Target, YCII-related domain-containing protein: MKFLLILQGDDTGRGEPYADLSRDVFEHTAHEAGELVGGELLADPELAVTVPGRVRATPIDAYYLIDVETPARAIELAYLLPDTRTPGRSVEIRAVMRTTAFDL

Starting binder, a nanobody (VHH) numbered sequentially along its chain: QVQLVESGGGLVQPGGSLRLSCAASGSVSSFMLVGWYRQAPGEQRESVASMTIRGILIYADSVKGRFTISRDNAKNTVALQMNSLKPEDTAVYYCHAEKLAGYVIYAYWGQGTQVTVSS

Co-folded model of the target and the binder:
């Protein structure tokens, strides 16, 4: 089962140049288990372009794609992200829908 | 509904030790996350130590090597062993748990226990 982990919030708690938060425990744990598909650091949310231009967006600055046995495992891995313990920050866990001919 | 009740707080000298305990009305083995937060006056509540359902331990950098979280499934308790206490550790300590029910995570908090580290 694939999940998108969406890292979001203000820059409170930013203190280090690399995303301002160490995510090494998460990345190592998920990678060693074969559960880390990928992830990217995104540009500063102030540089985001929204279409249409009047829509407010939640500031997102990173994501991970994981492949896990259960939804509970996705939640457990997310707790390893310091974003879940940093004021003003959060991790949204979104299931990635696989095509099933749209539940034919 | 989960109820969490802390105990073991008190006054201790710098370099001393305390053991906090949290009794849960639900099974601690079923929580996605259990742990301890603390809040000093005028400060935000911060995570101190947590344990995932599979037993992965998470510590704040300020307490690593000094504090140890543990879980006793038979007694249905979560404990925080605090060694080498410093004045900076003075705070109200809260037991915290998160439980998955359906698609929702429910957060539960104890009432808090005071820890004071002072000469």
């Amino acid at each position: 089962m694939k999940f998108l982990l969406i890292l979001q919030g203000d820059d409170t708690g930013r203190g280090e140049p690399y995303a301002d938060l160490s995510r090494d425990v998460f990345e190592h744990t998920a990678h060693e288990a074969g559960e880390l598909v990928g992830g990217e650091l995104l540009a500063d949310p102030e540089l985001a372009v929204t279409v249409p231009g009047r829509v407010r967006a939640t500031p997102i600055d990173a994501y991970y794609l994981i492949d896990v046995e259960t939804p509970a495992r996705a939640i457990e891995l997310a707790y390893l992200l310091p974003d879940t313990r940093t004021p003003g920050r959060s991790v949204e866990i979104r299931a990635v829908m696989r095509t099933t001919a749209f539940d034919l | 509904q989960v109820q969490l009740v802390e105990s073991g707080g008190g006054l201790v000298q710098p370099g001393g030790s305390l053991r906090l305990s949290c009794a849960a009305s639900g099974s601690v083995s079923s929580f996605m996350l259990v742990g301890w937060y603390r809040q000093a006056p005028g400060e935000q509540r911060e995570s101190v130590a947590s344990m995932t359902i599979r037993g992965i331990l998470i510590y704040a950098d300020s307490v690593k090597g000094r504090f140890t979280i543990s879980r006793d499934n038979a007694k249905n308790t979560v404990a925080l062993q605090m060694n080498s206490l410093k004045p900076e550790d003075t705070a109200v300590y809260y037991c915290h748990a998160e439980k998955l029910a359906g698609y929702v995570i429910y957060a539960y908090w104890g009432q808090g226990t005071q820890v004071t580290v002072s000469s």

Every structure and every effect on binding described here is a computational prediction, not a measurement.

## Candidate 1: L33V

Binder L33, in CDR1, rests against target Y79. Here L33V is predicted to lower binding, and the starting design remains the incumbent. Valine still reaches Y79, and new contacts appear from binder M32 and I53 to target E76 and from binder L100 to target A72. The contacts do not explain the loss, though the shorter side chain may fit the ring less snugly.

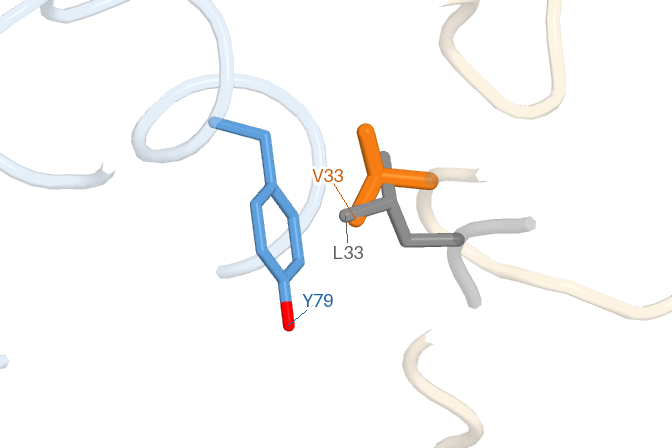
L33V beside target Y79, with the old side chain gray, the new one orange and target residues blue. Throughout, dashed lines are the polar contacts of just the one model drawn; a bond that most other predictions lack is treated as absent in the text.

## Candidate 2: R54Y+I58F+I105Q

In CDR2, R54 forms a salt bridge and a backbone hydrogen bond with target E76, and I58 touches target L80 and R85. In CDR3, I105 touches target I75. The variant is predicted to be strongly affinity-lowering and is set aside. It cannot be placed reliably on the target. Lost charge pairing, aromatic bulk or a polar group against I75 could each contribute.

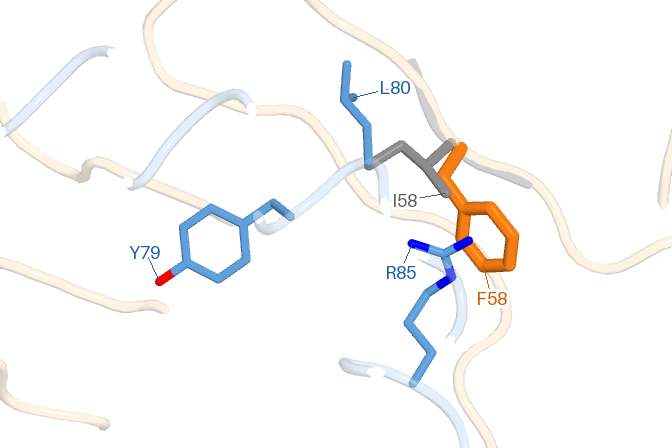
I58F overlaid on the incumbent's pose, with target Y79, L80 and R85.

## Candidate 3: E98Q

Binder E98, in CDR3, lies against target Y79 and hydrogen-bonds to it. For predicted binding, E98Q is very harmful, and E98 stays. No dependable binding mode emerges. Glutamine keeps the size but removes the charge, which suggests that the carboxylate matters, plausibly as a stronger acceptor for the tyrosine hydroxyl.

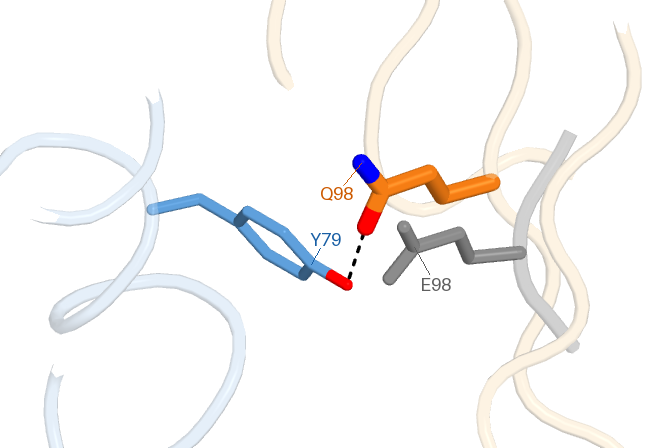
E98Q beside target Y79.

## Candidate 4: L33F+R54G+I58S

These substitutions replace the binder's leucine against target Y79, its arginine paired with E76 and its isoleucine against L80 and R85. Together they decrease predicted affinity, so the incumbent stands. F33 reaches both Y79 and R85, and G54 keeps the backbone hydrogen bond to E76. S58 loses L80 and only grazes R85. That lost hydrophobic cover is a plausible cost, although it is not isolated from the other changes.

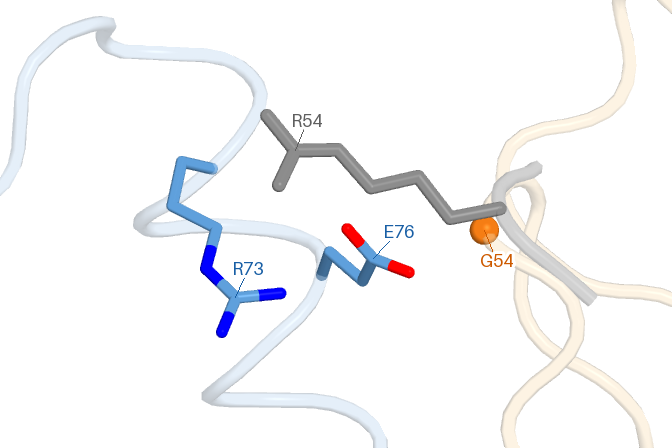
R54G with target R73 and E76.

## Candidate 5: M32Y+T52K+I56H

M32, in CDR1, spans target A72, I75 and Y79. In CDR2, T52 hydrogen-bonds to target E76 and I56 touches target L80. The prediction is severely impaired binding, and nothing is kept. The complex is too uncertain to read contacts from. Lysine could in principle pair with E76, but larger or more polar side chains may fit poorly this close to the target helix.

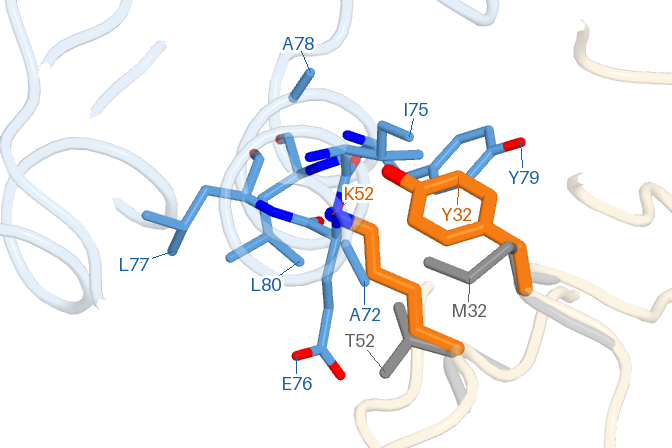
M32Y and T52K overlaid on the incumbent's pose, near target A72, I75, E76, Y79 and L80.

## Candidate 6: L33M+R54Y+I58M

The binder residues replaced are again those facing target Y79 (L33), E76 (R54), and L80 and R85 (I58). After these substitutions, the binder likely binds far more loosely, and the incumbent is unchanged. Its placement becomes unreliable. R54Y is shared with candidate 2, which makes tyrosine a suspect, but flexible methionines may also fit less well than the branched residues they replace.

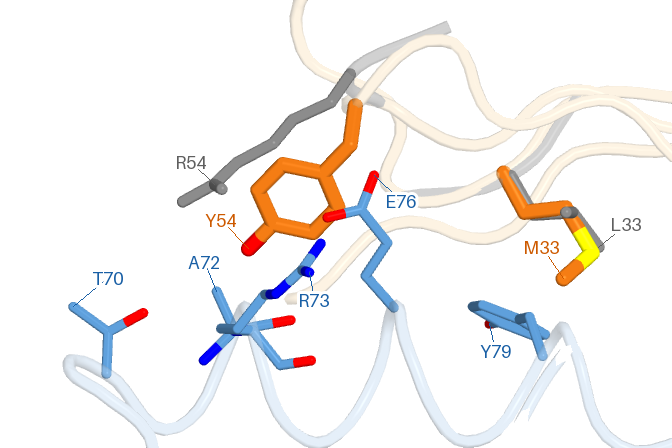
R54Y and L33M overlaid on the incumbent's pose, near target R73, E76 and Y79.

## Candidate 7: L33Q

Binder L33 offers a nonpolar surface to target Y79. Here L33Q sharply lowers predicted binding, so leucine stays. No credible docked arrangement remains. Valine cost less at this position, which suggests that nonpolar character matters most and that leucine's shape refines the fit.

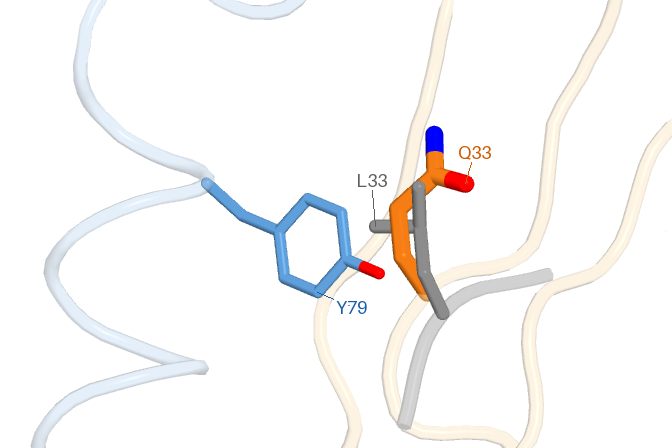
L33Q beside target Y79.

## Candidate 8: R54S

Binder R54 makes its salt bridge and backbone hydrogen bond with target E76, while also lying close to the positive charge of target R73. Variant R54S is predicted to be affinity-enhancing and becomes the incumbent. Serine keeps the backbone bond and adds a further hydrogen bond to E76, and binder M32 now touches E76 as well. The likely reason is that a small neutral donor satisfies the glutamate without repelling R73, which outweighs the lost salt bridge.

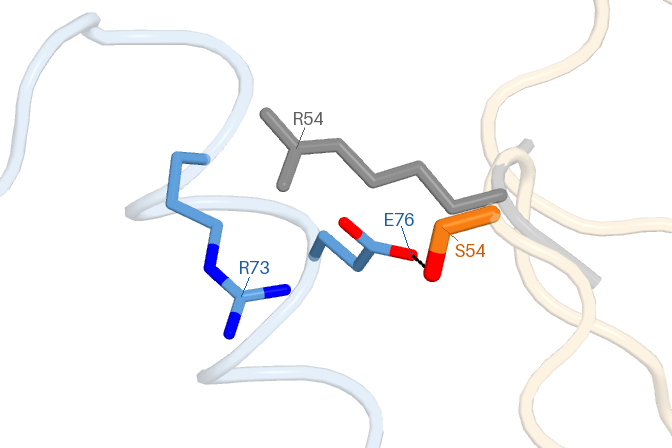
R54S with target R73 and E76.

## Candidate 9: L100W+Y103G+V104Q

All of these substitutions fall in CDR3, where L100 touches target I75, and Y103 and V104 have no stable target contact. For predicted binding, the combination is beneficial, and it joins R54S in the new incumbent. W100 spreads across target P71, A72 and I75, while G103 and Q104 make no lasting contact. The broad indole ring covering more nonpolar surface is the simplest explanation, but the other substitutions could help by altering the loop's shape.

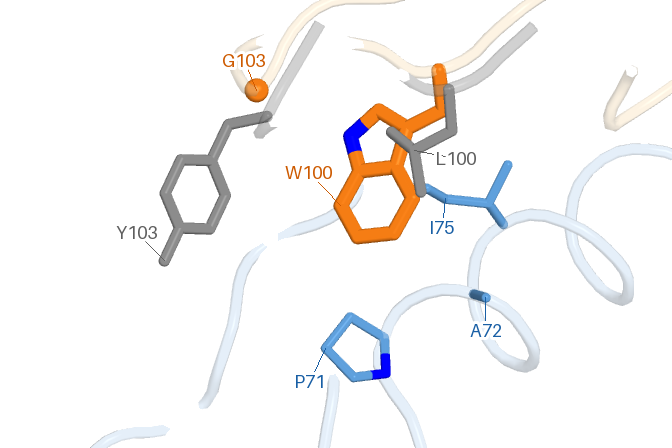
L100W and Y103G, with target P71, A72 and I75.

## Candidate 10: M32N+I58W+E98W

Binder M32 now touches target A72, I75, E76 and Y79, while I58 meets L80 and R85, and E98 hydrogen-bonds to Y79. The substitutions greatly decrease the binder's predicted affinity and are not carried forward. No trustworthy complex results. Losing the carboxylate at 98 may be enough, judging from candidate 3, though a polar residue at 32 and added bulk at 58 could compound it.

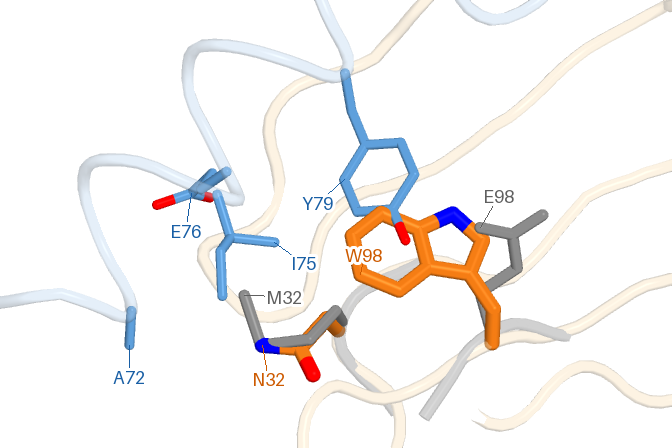
E98W and M32N overlaid on the incumbent's pose, with target A72, I75, E76 and Y79.

## Candidate 11: W100L+G103Y+Q104I

Binder W100 covers target P71, A72 and I75, while G103 and Q104 have no steady partner on the target. The computed result is impaired binding, and the incumbent holds. L100 touches only I75, and Y103 and I104 add no stable contact. This near reversal of candidate 9 supports the value of the larger ring, although position 100 again does not change alone.

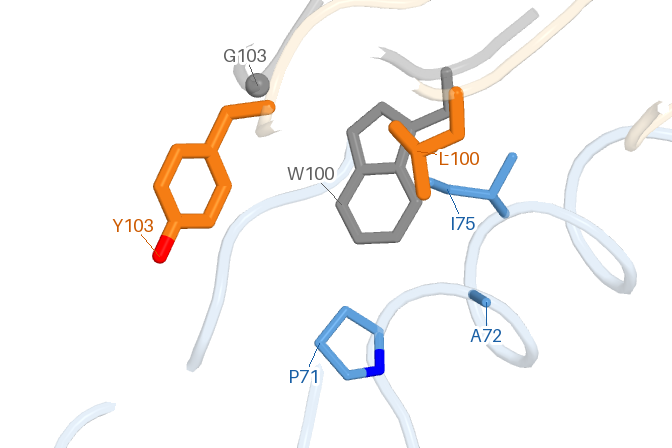
W100L and G103Y, with target P71, A72 and I75.

## Candidate 12: M32V+L33F+W100V

Between them, binder M32, L33 and W100 cover the target helix from P71 to Y79. After these substitutions, the binder likely binds much more loosely, and the candidate is dropped. Its position on the target is unresolved. F33 was compatible with a docked complex in candidate 4, so suspicion leans toward the valines, which probably lack the reach of methionine and tryptophan.

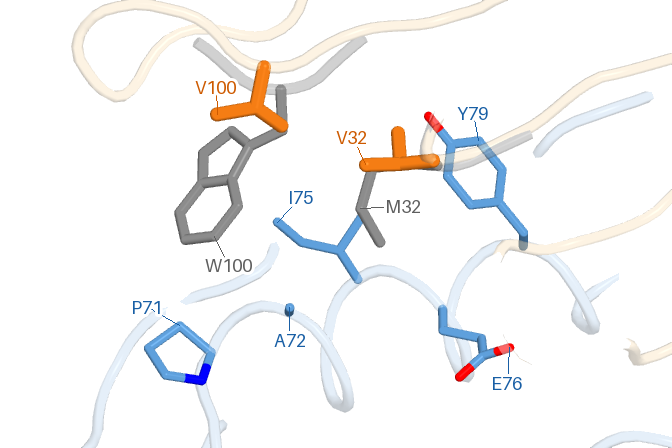
M32V and W100V overlaid on the incumbent's pose, with target P71, A72, I75, E76 and Y79.

## Candidate 13: T52V

Binder T52 sits against target E76 and hydrogen-bonds to it. Here T52V lowers modelled binding, and threonine is retained. Valine touches E76 and L80, and binder I53 also meets E76, but the hydrogen bond from position 52 is gone. Because valine is nearly the same shape as threonine, the missing hydroxyl is the likely cause, and the extra nonpolar contact does not appear to repay it.

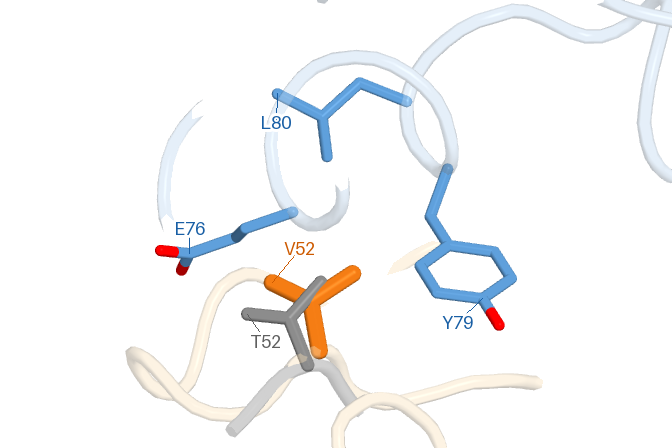
T52V with target E76, Y79 and L80.

## Candidate 14: M32D

Binder M32 lies across target A72, I75, E76 and Y79. Variant M32D is predicted to be strongly affinity-lowering and is not kept. Aspartate makes no stable target contact, and the binder shifts. Binder I56 and W100 pick up E76, and I58 picks up Y79. Meanwhile, framework Q44 and S47 lose target P87 and R85, respectively, and S54 loses its backbone bond to E76. A short acid probably cannot cover this largely nonpolar patch and may be repelled by E76.

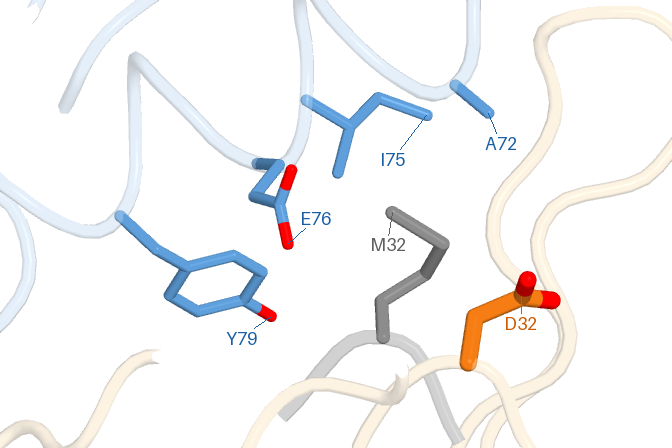
M32D with target A72, I75, E76 and Y79.

## Candidate 15: T52V+I56V+I58V

In CDR2, T52 hydrogen-bonds to target E76, both isoleucines touch L80, and I58 also touches R85. For predicted binding, the combination is very harmful, leaving the incumbent in place. V52 trades E76 for Y79 and L80, V56 keeps L80, and V58 keeps only R85. Binder I53 gains E76, but M32 loses A72 and S54 loses a hydrogen bond to E76. The drop is larger than with T52V alone, suggesting that shortening one or both isoleucines adds a cost.

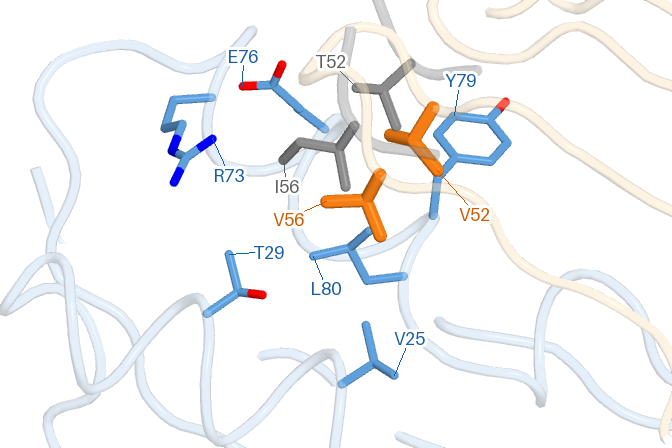
T52V and I56V, near target E76, Y79 and L80.

## Candidate 16: I56Y

Binder I56 leans on target L80. This change greatly decreases the binder's expected affinity, so isoleucine stays. The variant has no well-defined docking position. A long, rigid ring with a hydroxyl probably fits poorly where a compact aliphatic side chain meets the leucine.

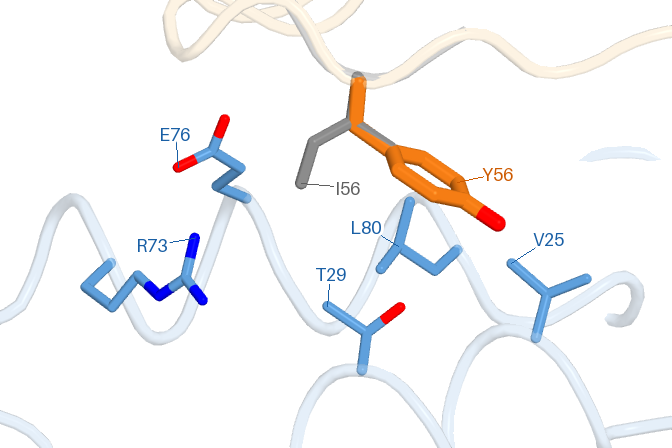
I56Y overlaid on the incumbent's pose, near target V25, T29, E76 and L80.

## Candidate 17: T52S+S54A+W100I

Binder T52 and S54 both hydrogen-bond to target E76, and W100 covers P71, A72 and I75. The prediction is severely impaired binding, and none of the substitutions is adopted. No convincing complex emerges. Serine keeps a hydroxyl at 52, but alanine removes the one at 54 and isoleucine offers less surface at 100, so both regions may weaken at once.

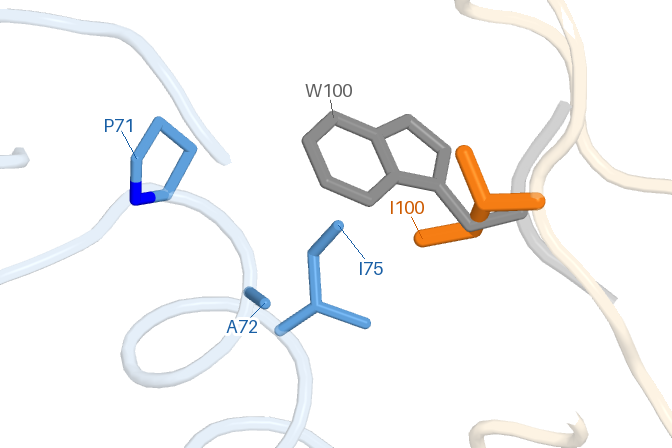
W100I overlaid on the incumbent's pose, with target P71, A72 and I75.

## Candidate 18: T52Y+S54N+W100L

The same binder positions change: the hydroxyl-bearing pair at target E76 and the tryptophan over P71, A72 and I75. After these substitutions, the binder likely binds far more loosely, and the incumbent stands. The binding mode is again indeterminate. L100 appears in well-docked designs, so crowding around E76 by tyrosine or asparagine is the more plausible source of the disruption.

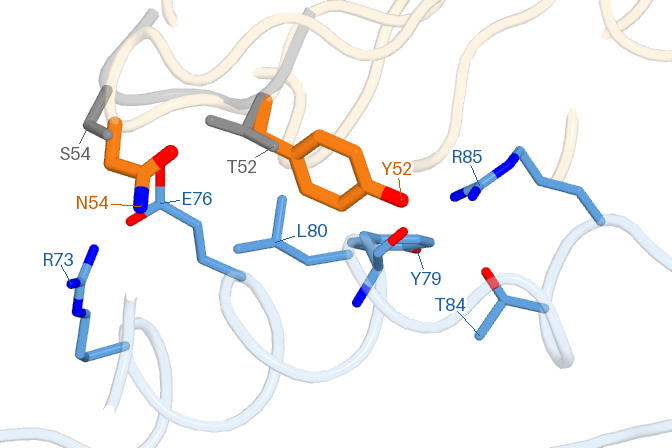
T52Y and S54N overlaid on the incumbent's pose, near target R73, E76, Y79 and L80.

## Final design and interface preferences

The best design is candidate 9, which carries R54S+L100W+Y103G+V104Q. It is predicted to bind far better than the starting nanobody, and its interface is modelled with confidence.

Final sequence: QVQLVESGGGLVQPGGSLRLSCAASGSVSSFMLVGWYRQAPGEQRESVASMTISGILIYADSVKGRFTISRDNAKNTVALQMNSLKPEDTAVYYCHAEKWAGGQIYAYWGQGTQVTVSS

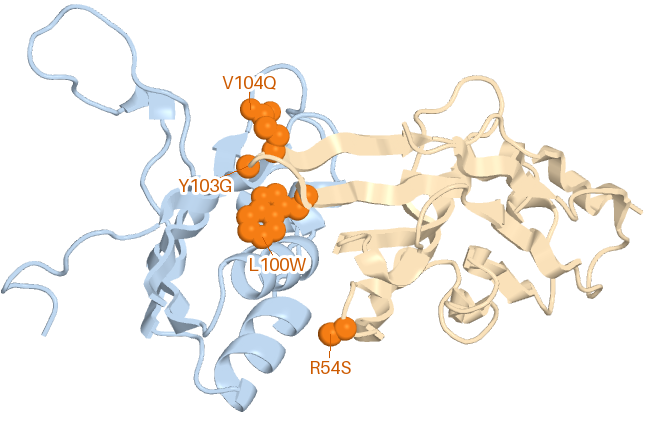
The final complex, with the target pale blue, the binder pale orange and the side chains that differ from the start as orange spheres.

The predictions favor a binder that covers the helical target face from P71 to L80 with nonpolar side chains and supplies specific polar partners for E76 and Y79. Target E76 is best served here by small hydroxyl residues, binder T52 and S54, together with the backbone at 54. Target Y79 favors an acidic partner at binder 98 and leucine at 33.

Around these, the predictions favor a long, uncharged side chain such as methionine at binder 32, and isoleucines at 56 and 58 against target L80. Tryptophan at 100 appears to suit target P71, A72 and I75, although its gain is seen only alongside substitutions at 103 and 104. Evidence for position 58 also comes only from combinations. Binder Q44, S47 and I105 are never varied alone, so their individual roles remain open.

The predictions argue against an acid at binder 32, a polar or shortened residue at 33, loss of the hydroxyl at 52, a positive charge at 54 beside target R73, tyrosine at 56 and neutralizing E98.